# Editing a minibinder against a Pseudidiomarina DUF1566 protein

The target is a DUF1566 domain-containing protein from Pseudidiomarina, possibly a single domain of it.

Target sequence: MLIALMFRTLLAATQPGLTWHPCLLGQTLTANECTGEAQQWQWNQAKLAIGQLDAEANWRLPTVQELKRYLNSNEAPLPINGPVNSEWLLTSSVMRHGDELLVAAVHYESGKVEYLSVRDHGLVVLVHD

Starting binder: SLKATLKVEIDSEDELKDPDFFADLMEQIAALVRKALGLSDDDAVEQEVTIDGKTILYVVPTKNAKKTVKVRVKVKVEIKDGKLVAVITITN

Modelled complex:
């Protein structure tokens, strides 16, 4: 039996070995600049698009904790080029609540978590170990 | 098999409904389950969570998860030493 008494302290945010893609999924990296408009994806469409990338790179959706830590870092702002209908970054975490399928998503400015329908569109930034 | 108990001090019962708190908790439980069962980071942990008689299914996958381990997560709120505590029982 394992007992953990104090989860109110800030969790260690360090995850060694993580590499973040500098661009949003659907953009093009040219000379250290992300070009193209930020594309918005339904969760399953994002998973399919990721599966078409170079398999040796092992790109994946981030977890909620990885995204929150990434957004709180001193790294450059997300390269959102042009208008977007969603301010939410998709994660790898899904939930079934009754008949609804939901995905955990993180707001890219506030870092707040909400649950979106898997049919909603969101932005995607990728990570690998 | 797994049977584990976690105790988490909370500010109110409504904190269990906060998406930030809940998502963080589910990810910590998934990490504990992987460690306790000798699983890899590639294994998905499906959590059947029961709070106040309501059941939610939550999945924490990483990478292209090829297998899923199911656990039951029961959450009860208690008052201990004047503090509000969520008592979380995890079974497999």

All structures and outcomes here are model predictions, not experimental measurements.

## The binder's first two helices

The first candidate is E27I, with the starting binder as the template. Glu27, in the binder's helix 2, lies against target Val64 and Gln65 and hydrogen-bonds to their backbone. In the computational screen, E27I is predicted to weaken binding sharply. The model cannot place the variant with confidence. A carboxylate suits the exposed backbone NH groups at the start of a helix, and isoleucine would probably cover them without supplying a partner.

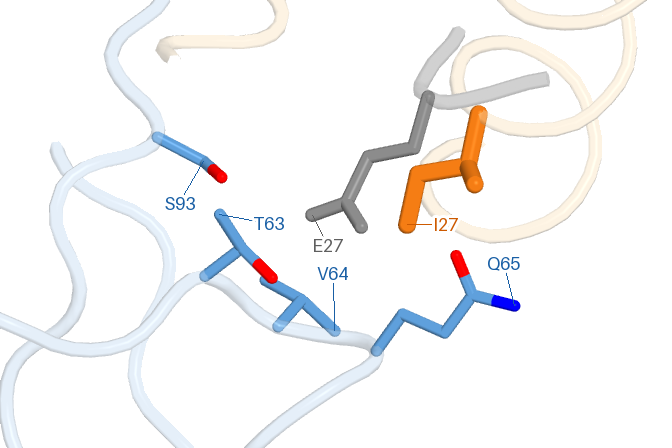
E27I near target Thr63, Val64, Gln65 and Ser93, with the old side chain in gray, the new one in orange and target residues in blue. These views use one predicted model apiece and draw its polar contacts as dashes; the discussion ignores those that don't recur across predictions.

Next is E15D+L25F. Binder Glu15, in helix 1, forms a salt bridge with target Arg8, while Leu25, in helix 2, rests on target Phe7. All told, this variant is predicted to bind more weakly, and no reliable pose emerges. Aspartate may be too short for the bridge, or phenylalanine too bulky beside Phe7, but the pair cannot tell us which.

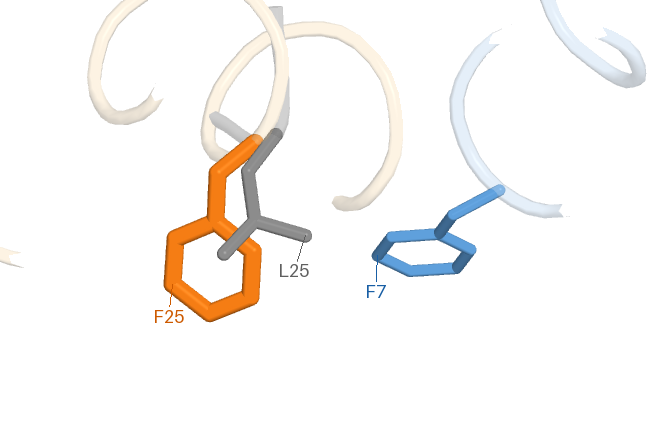
L25F beside target Phe7.

## Strand 3, its loop and the start of helix 2

I56Y+P61D edits both ends of the binder's third strand. Ile56 packs against target Met95 and His97, and Pro61, in the following loop, sits on target Ser92 with a backbone hydrogen bond to it. Following these edits, the binder is expected to hold the target much more tightly, so this becomes the template.

Tyr56 keeps the His97 contact. Asp61 forms a salt bridge with target Lys47 and adds backbone-to-backbone bonding with Ser92, while the Glu15 bridge to Arg8 disappears. Proline has no backbone NH, so replacing it plausibly extends the pairing between binder and target strands, although neither edit is tested alone.

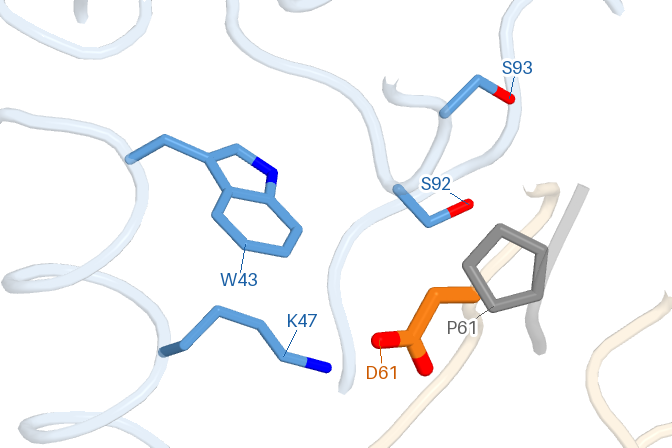
P61D among target Trp43, Lys47, Ser92 and Ser93.

D20W concerns the start of helix 2, where binder Asp20 forms a salt bridge with target Lys68, touches Val113 and hydrogen-bonds to its backbone. The change seems to hurt predicted binding badly. No dependable pose remains, likely because tryptophan removes the charge and needs far more room.

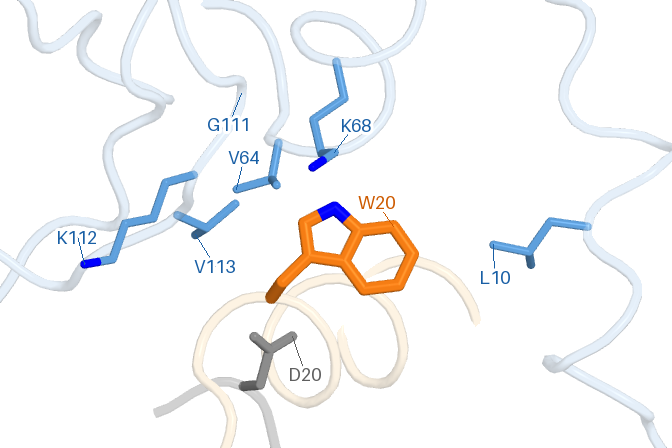
D20W near target Val64, Lys68, Lys112 and Val113.

D20Y puts tyrosine in place of the same aspartate, the partner of target Lys68 and Val113. Against the template, the predicted advantage goes to the template by a wide margin. The variant's placement is again uncertain. A hydroxyl can form hydrogen bonds, but on a long, neutral ring it is apparently no substitute for a compact carboxylate.

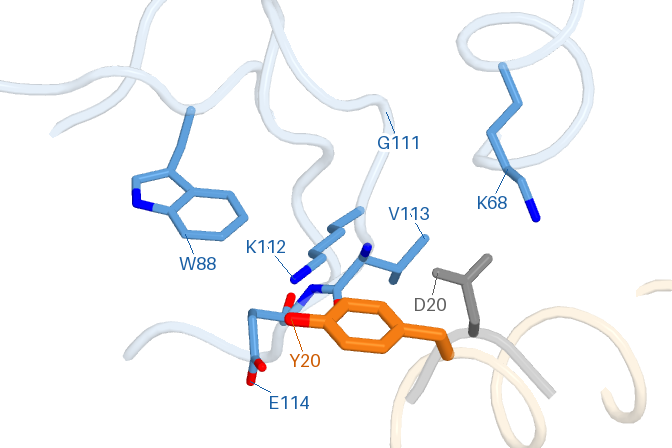
D20Y overlaid on the template's pose, near target Lys68, Gly111, Lys112 and Val113.

N64V alters a binder loop residue that only grazes target Lys47. It seems from the model that this variant binds less strongly than the template. The valine finds no steady contact, and Asp20 loses its bond to the Val113 backbone. The local contacts do not explain that distant loss, though valine may favor a different loop shape.

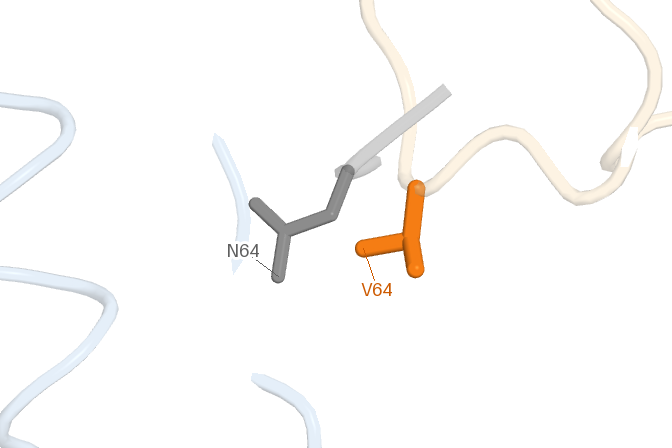
N64V with the old binder overlaid on the new pose and no target residue close enough to draw.

A23Y+V59N combines a helix edit with a strand edit. In the starting design, binder Ala23 touches target Val64, and Val59 both packs against target Val94 and pairs with its backbone. The screen predicts much weaker binding, with no trustworthy pose. Tyrosine could crowd the helix face, and asparagine favors strands less than valine does, so either or both could be responsible.

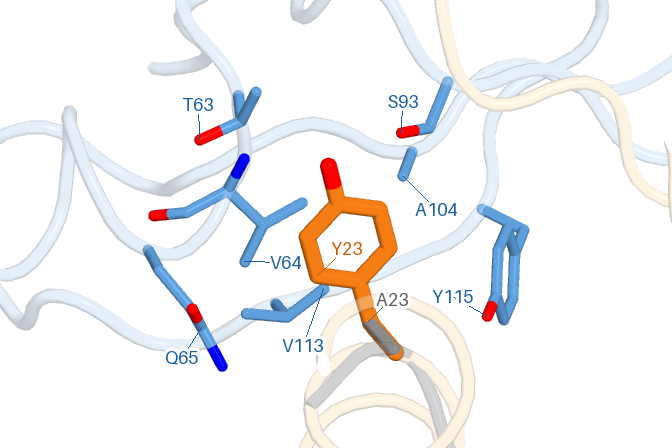
A23Y overlaid on the template's pose, near target Val64, Ser93, Ala104, Val113 and Tyr115.

D20E keeps the charge of binder Asp20, which links target Lys68 and Val113, and lengthens the side chain by one carbon. On balance, the variant is computed to bind more weakly. Glu20 retains the salt bridge and touches both residues, but the hydrogen bond to the Val113 backbone is gone. Renewed contacts with target Arg8 and Leu11 elsewhere do not compensate. Taken with the aromatic edits, this suggests that the site needs both aspartate's charge and its short reach.

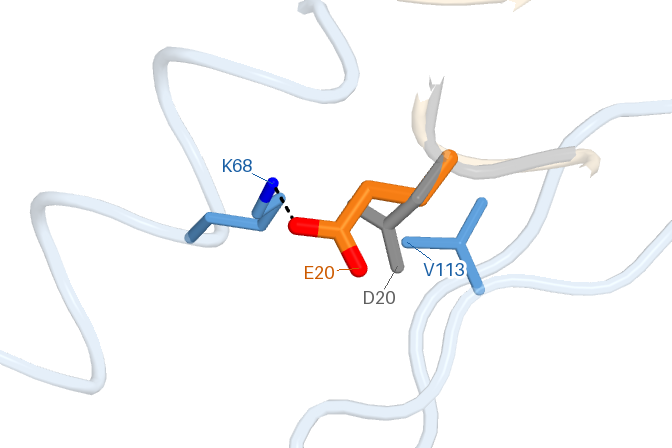
D20E beside target Lys68 and Val113, with the old binder overlaid on the new pose.

V60L enlarges a strand 3 residue that just brushes target Thr63, Ser92 and Ser93. With this edit, the binder is expected to bind more tightly, and it takes over as the template. Leu60 packs against Ser93, binder Tyr58 gains a hydrogen bond to that serine, and binder Phe22 settles onto target Met95 and Tyr115. Glu27 loses a hydrogen bond to target Thr63. Leucine's extra reach probably fills a gap and helps seat the neighboring residues.

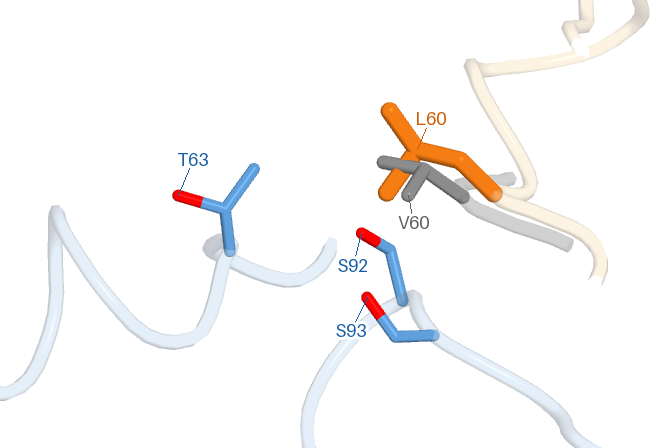
V60L near target Thr63, Ser92 and Ser93.

## The middle of helix 2 and the paired strands

Q28D shortens a helix 2 residue and makes it acidic. In the template, binder Gln28 makes only glancing contact with target Gln65. The change seems to help predicted binding and is carried forward.

Asp28 hydrogen-bonds to Gln65, binder Asp24 adds a backbone hydrogen bond to it, and Glu27 packs against target Thr63. Binder Tyr58, Asp61 and Lys63 give up contacts with target Tyr115, Ser92 and Arg60, respectively. A short hydrogen-bond acceptor appears to suit the Gln65 amide, and the better fit there may outweigh those losses.

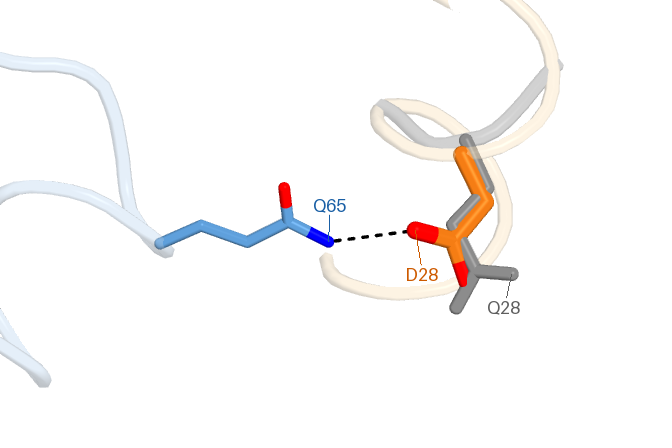
Q28D beside target Gln65.

V59G removes the side chain of binder Val59, which now lies only loosely against target Ser93 and Val94. Between variant and template, the computed edge goes to the template. Gly59 pairs with the Val94 backbone and binder Tyr58 gains packing on target Met95 and Tyr115, but Asp20 loses its Val113 hydrogen bond. Valine may matter mainly for supporting the binder's strand, which flexible glycine does poorly.

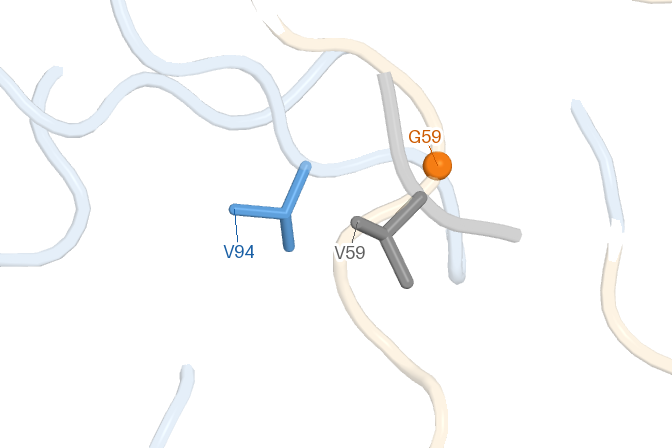
V59G beside target Val94.

E27K reverses the charge on binder Glu27. In this template, the glutamate hydrogen-bonds to target Thr63 and Ser93 and to the backbone of Val64 and Gln65. The variant appears in the model to bind far less strongly than the template, and it has no convincing pose. Lysine cannot accept those hydrogen bonds any more than isoleucine can, which points to a need for the carboxylate.

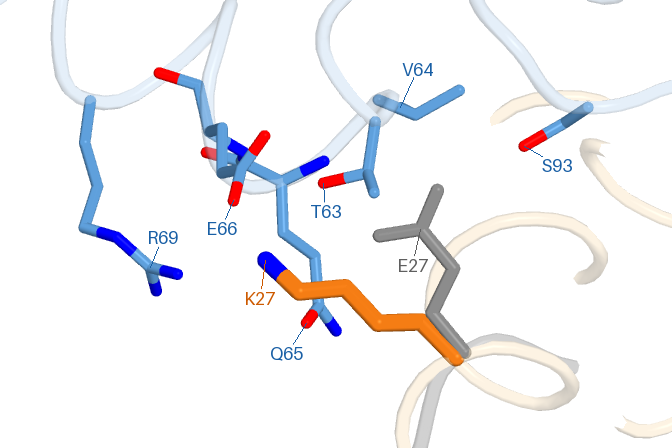
E27K overlaid on the template's pose, near target Thr63, Val64, Gln65, Arg69 and Ser93.

D41K+L57T changes binder Asp41, a loop residue with no lasting target contact, and Leu57, which lightly touches target Met95 and Arg96 from strand 3. The screen predicts that the pair weakens binding. Yet Lys41 forms a salt bridge with target Asp129, Thr57 pairs with the Arg96 backbone, and binder Tyr58 and Leu60 gain packing. These contacts do not explain the result. An exposed salt bridge may be worth little, or leucine may support the binder's own fold.

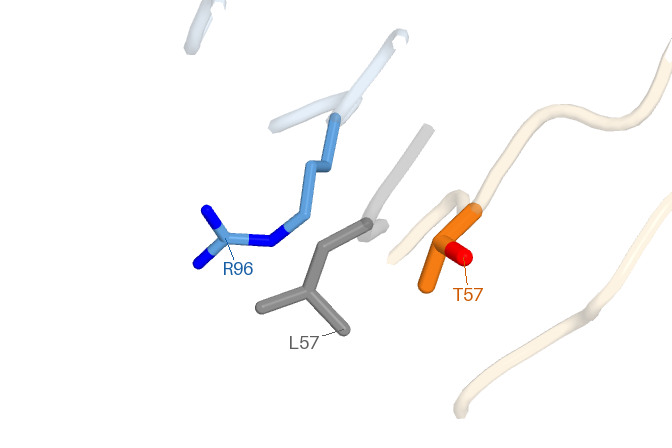
L57T beside target Arg96.

A23F places a large ring where binder Ala23 meets target Val64. Overall, the variant is predicted to bind more weakly. Phe23 reaches target Val64, Ser93, Met95, Ala104 and Tyr115, and binder Asp24 gains a salt bridge with target Lys68. However, binder Phe22 loses Tyr115, and Asp24 loses a hydrogen bond to Gln65. The ring seems to gain its contacts by displacing its neighbors, a crowding effect that could also apply to the earlier tyrosine.

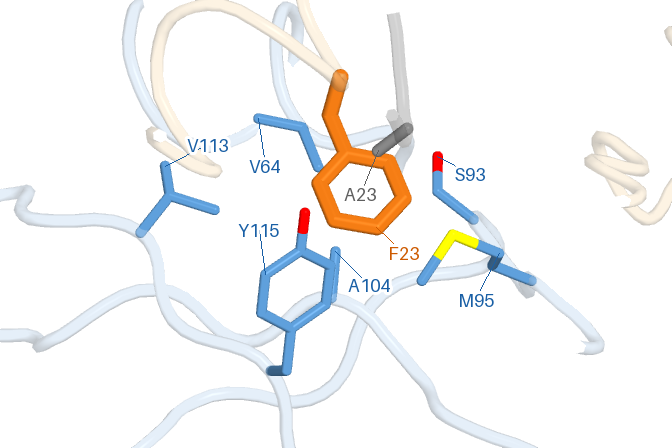
A23F among target Val64, Ser93, Met95, Ala104, Val113 and Tyr115.

## The Val113 and Ser92 edges

D20W is now tried on the template carrying Leu60 and Asp28, where binder Asp20 still engages target Lys68 and the Val113 backbone. After this edit, the binder is expected to bind far less tightly. Once more the model finds no settled pose, so the improvements elsewhere do not appear to make the aspartate dispensable.

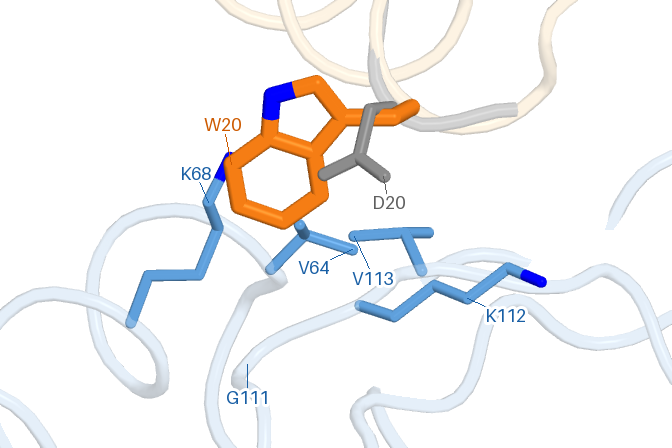
D20W overlaid on the template's pose, near target Val64, Lys68, Gly111, Lys112 and Val113.

D61H replaces the binder's loop aspartate, which at this stage has only faint contact with target Ser92. The change seems to do little or nothing to predicted binding, and the template stays. The pose shifts, and His61 bonds backbone to backbone with Ser92. Both residues have the NH that proline lacks, so the backbone may matter more here than the negative charge.

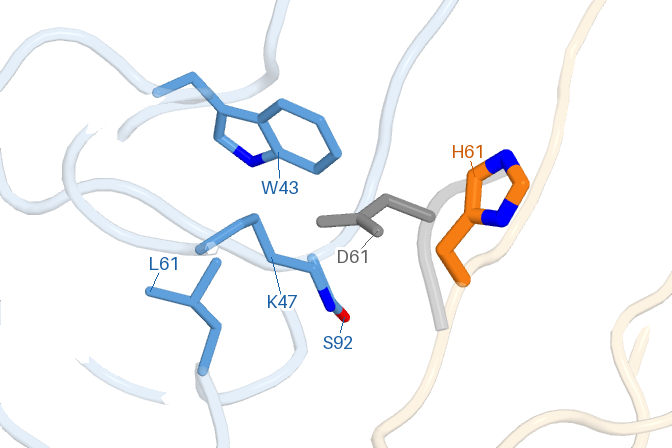
D61H near target Trp43, Lys47, Leu61 and Ser92.

L57T+V59K makes two strand 3 positions polar. Binder Leu57 skims target Met95 and Arg96, and Val59 skims Ser93 and Val94. In the predicted comparison, the template comes out ahead. The variant shifts its pose, Thr57 and Lys59 pair with the backbones of Arg96 and Val94, and binder Tyr58 packs on Met95 and Tyr115. Again, added strand pairing fails to bring a predicted gain. Losing hydrophobic side chains may be the cost, but the two edits cannot be separated.

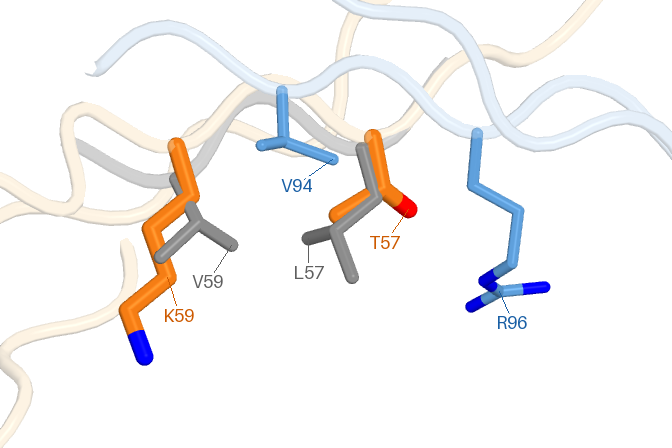
L57T+V59K beside target Val94 and Arg96, with the old binder overlaid on the new pose.

P19F changes the proline at the start of the binder's helix 2, which rests on target Val113, Glu114 and Tyr115. It seems that this variant's computed binding is much weaker than the template's. Phe19 touches the same residues, while binder Asp24 trades a Gln65 hydrogen bond for a Lys68 salt bridge. The contacts hardly account for so large a drop. Proline's compact, rigid ring may start the helix and position Asp20 in a way phenylalanine cannot.

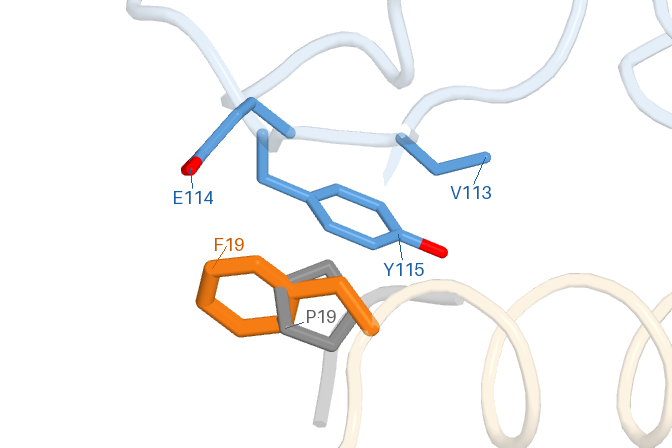
P19F against target Val113, Glu114 and Tyr115.

## The interface as a whole

The best design carries Q28D+V60L+I56Y+P61D. It is predicted to bind far better than the starting binder, and its interface is modelled with confidence.

Final binder: SLKATLKVEIDSEDELKDPDFFADLMEDIAALVRKALGLSDDDAVEQEVTIDGKTYLYVLDTKNAKKTVKVRVKVKVEIKDGKLVAVITITN

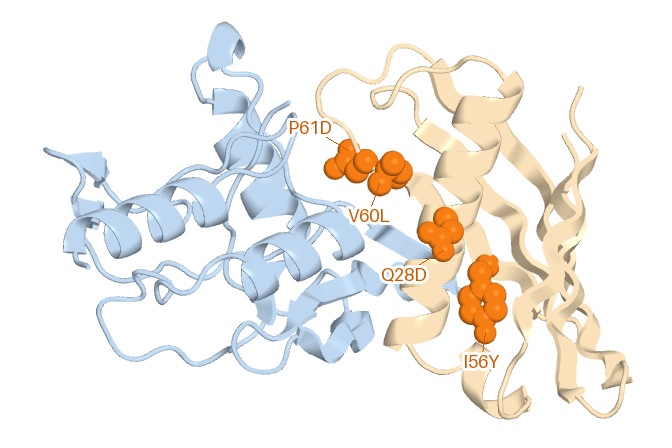
The final complex, with the target in pale blue, the binder in pale orange and the side chains that differ from the start as orange spheres.

The predictions favor a binder whose helix 2 carries the interface with precisely placed acids. Asp20 bridges to target Lys68 while bonding to the Val113 backbone, and even glutamate falls short there. Glu27 engages target Thr63, Ser93 and the backbone of Val64 and Gln65, with Asp24 and Asp28 also bonding to Gln65. Around these acids, the model prefers compact Pro19 against target Val113 to Tyr115 and small Ala23 against Val64, leaving room for Phe22 on Met95 and Tyr115.

Along the binder's strand 3, the predictions favor leucine at 60 and keeping Leu57 and Val59, although the strand's target contacts are not steady in the final model. Tyr56 and Asp61 are supported as a pair, with histidine about as good at 61, and asparagine is preferred to valine at 64. The edits to avoid are aromatic rings at 19, 20 and 23, a hydrophobic or positive side chain at 27, and glycine at 59. Extra contacts deserve caution whenever they disturb the hydrogen bonds to target Gln65 or Val113.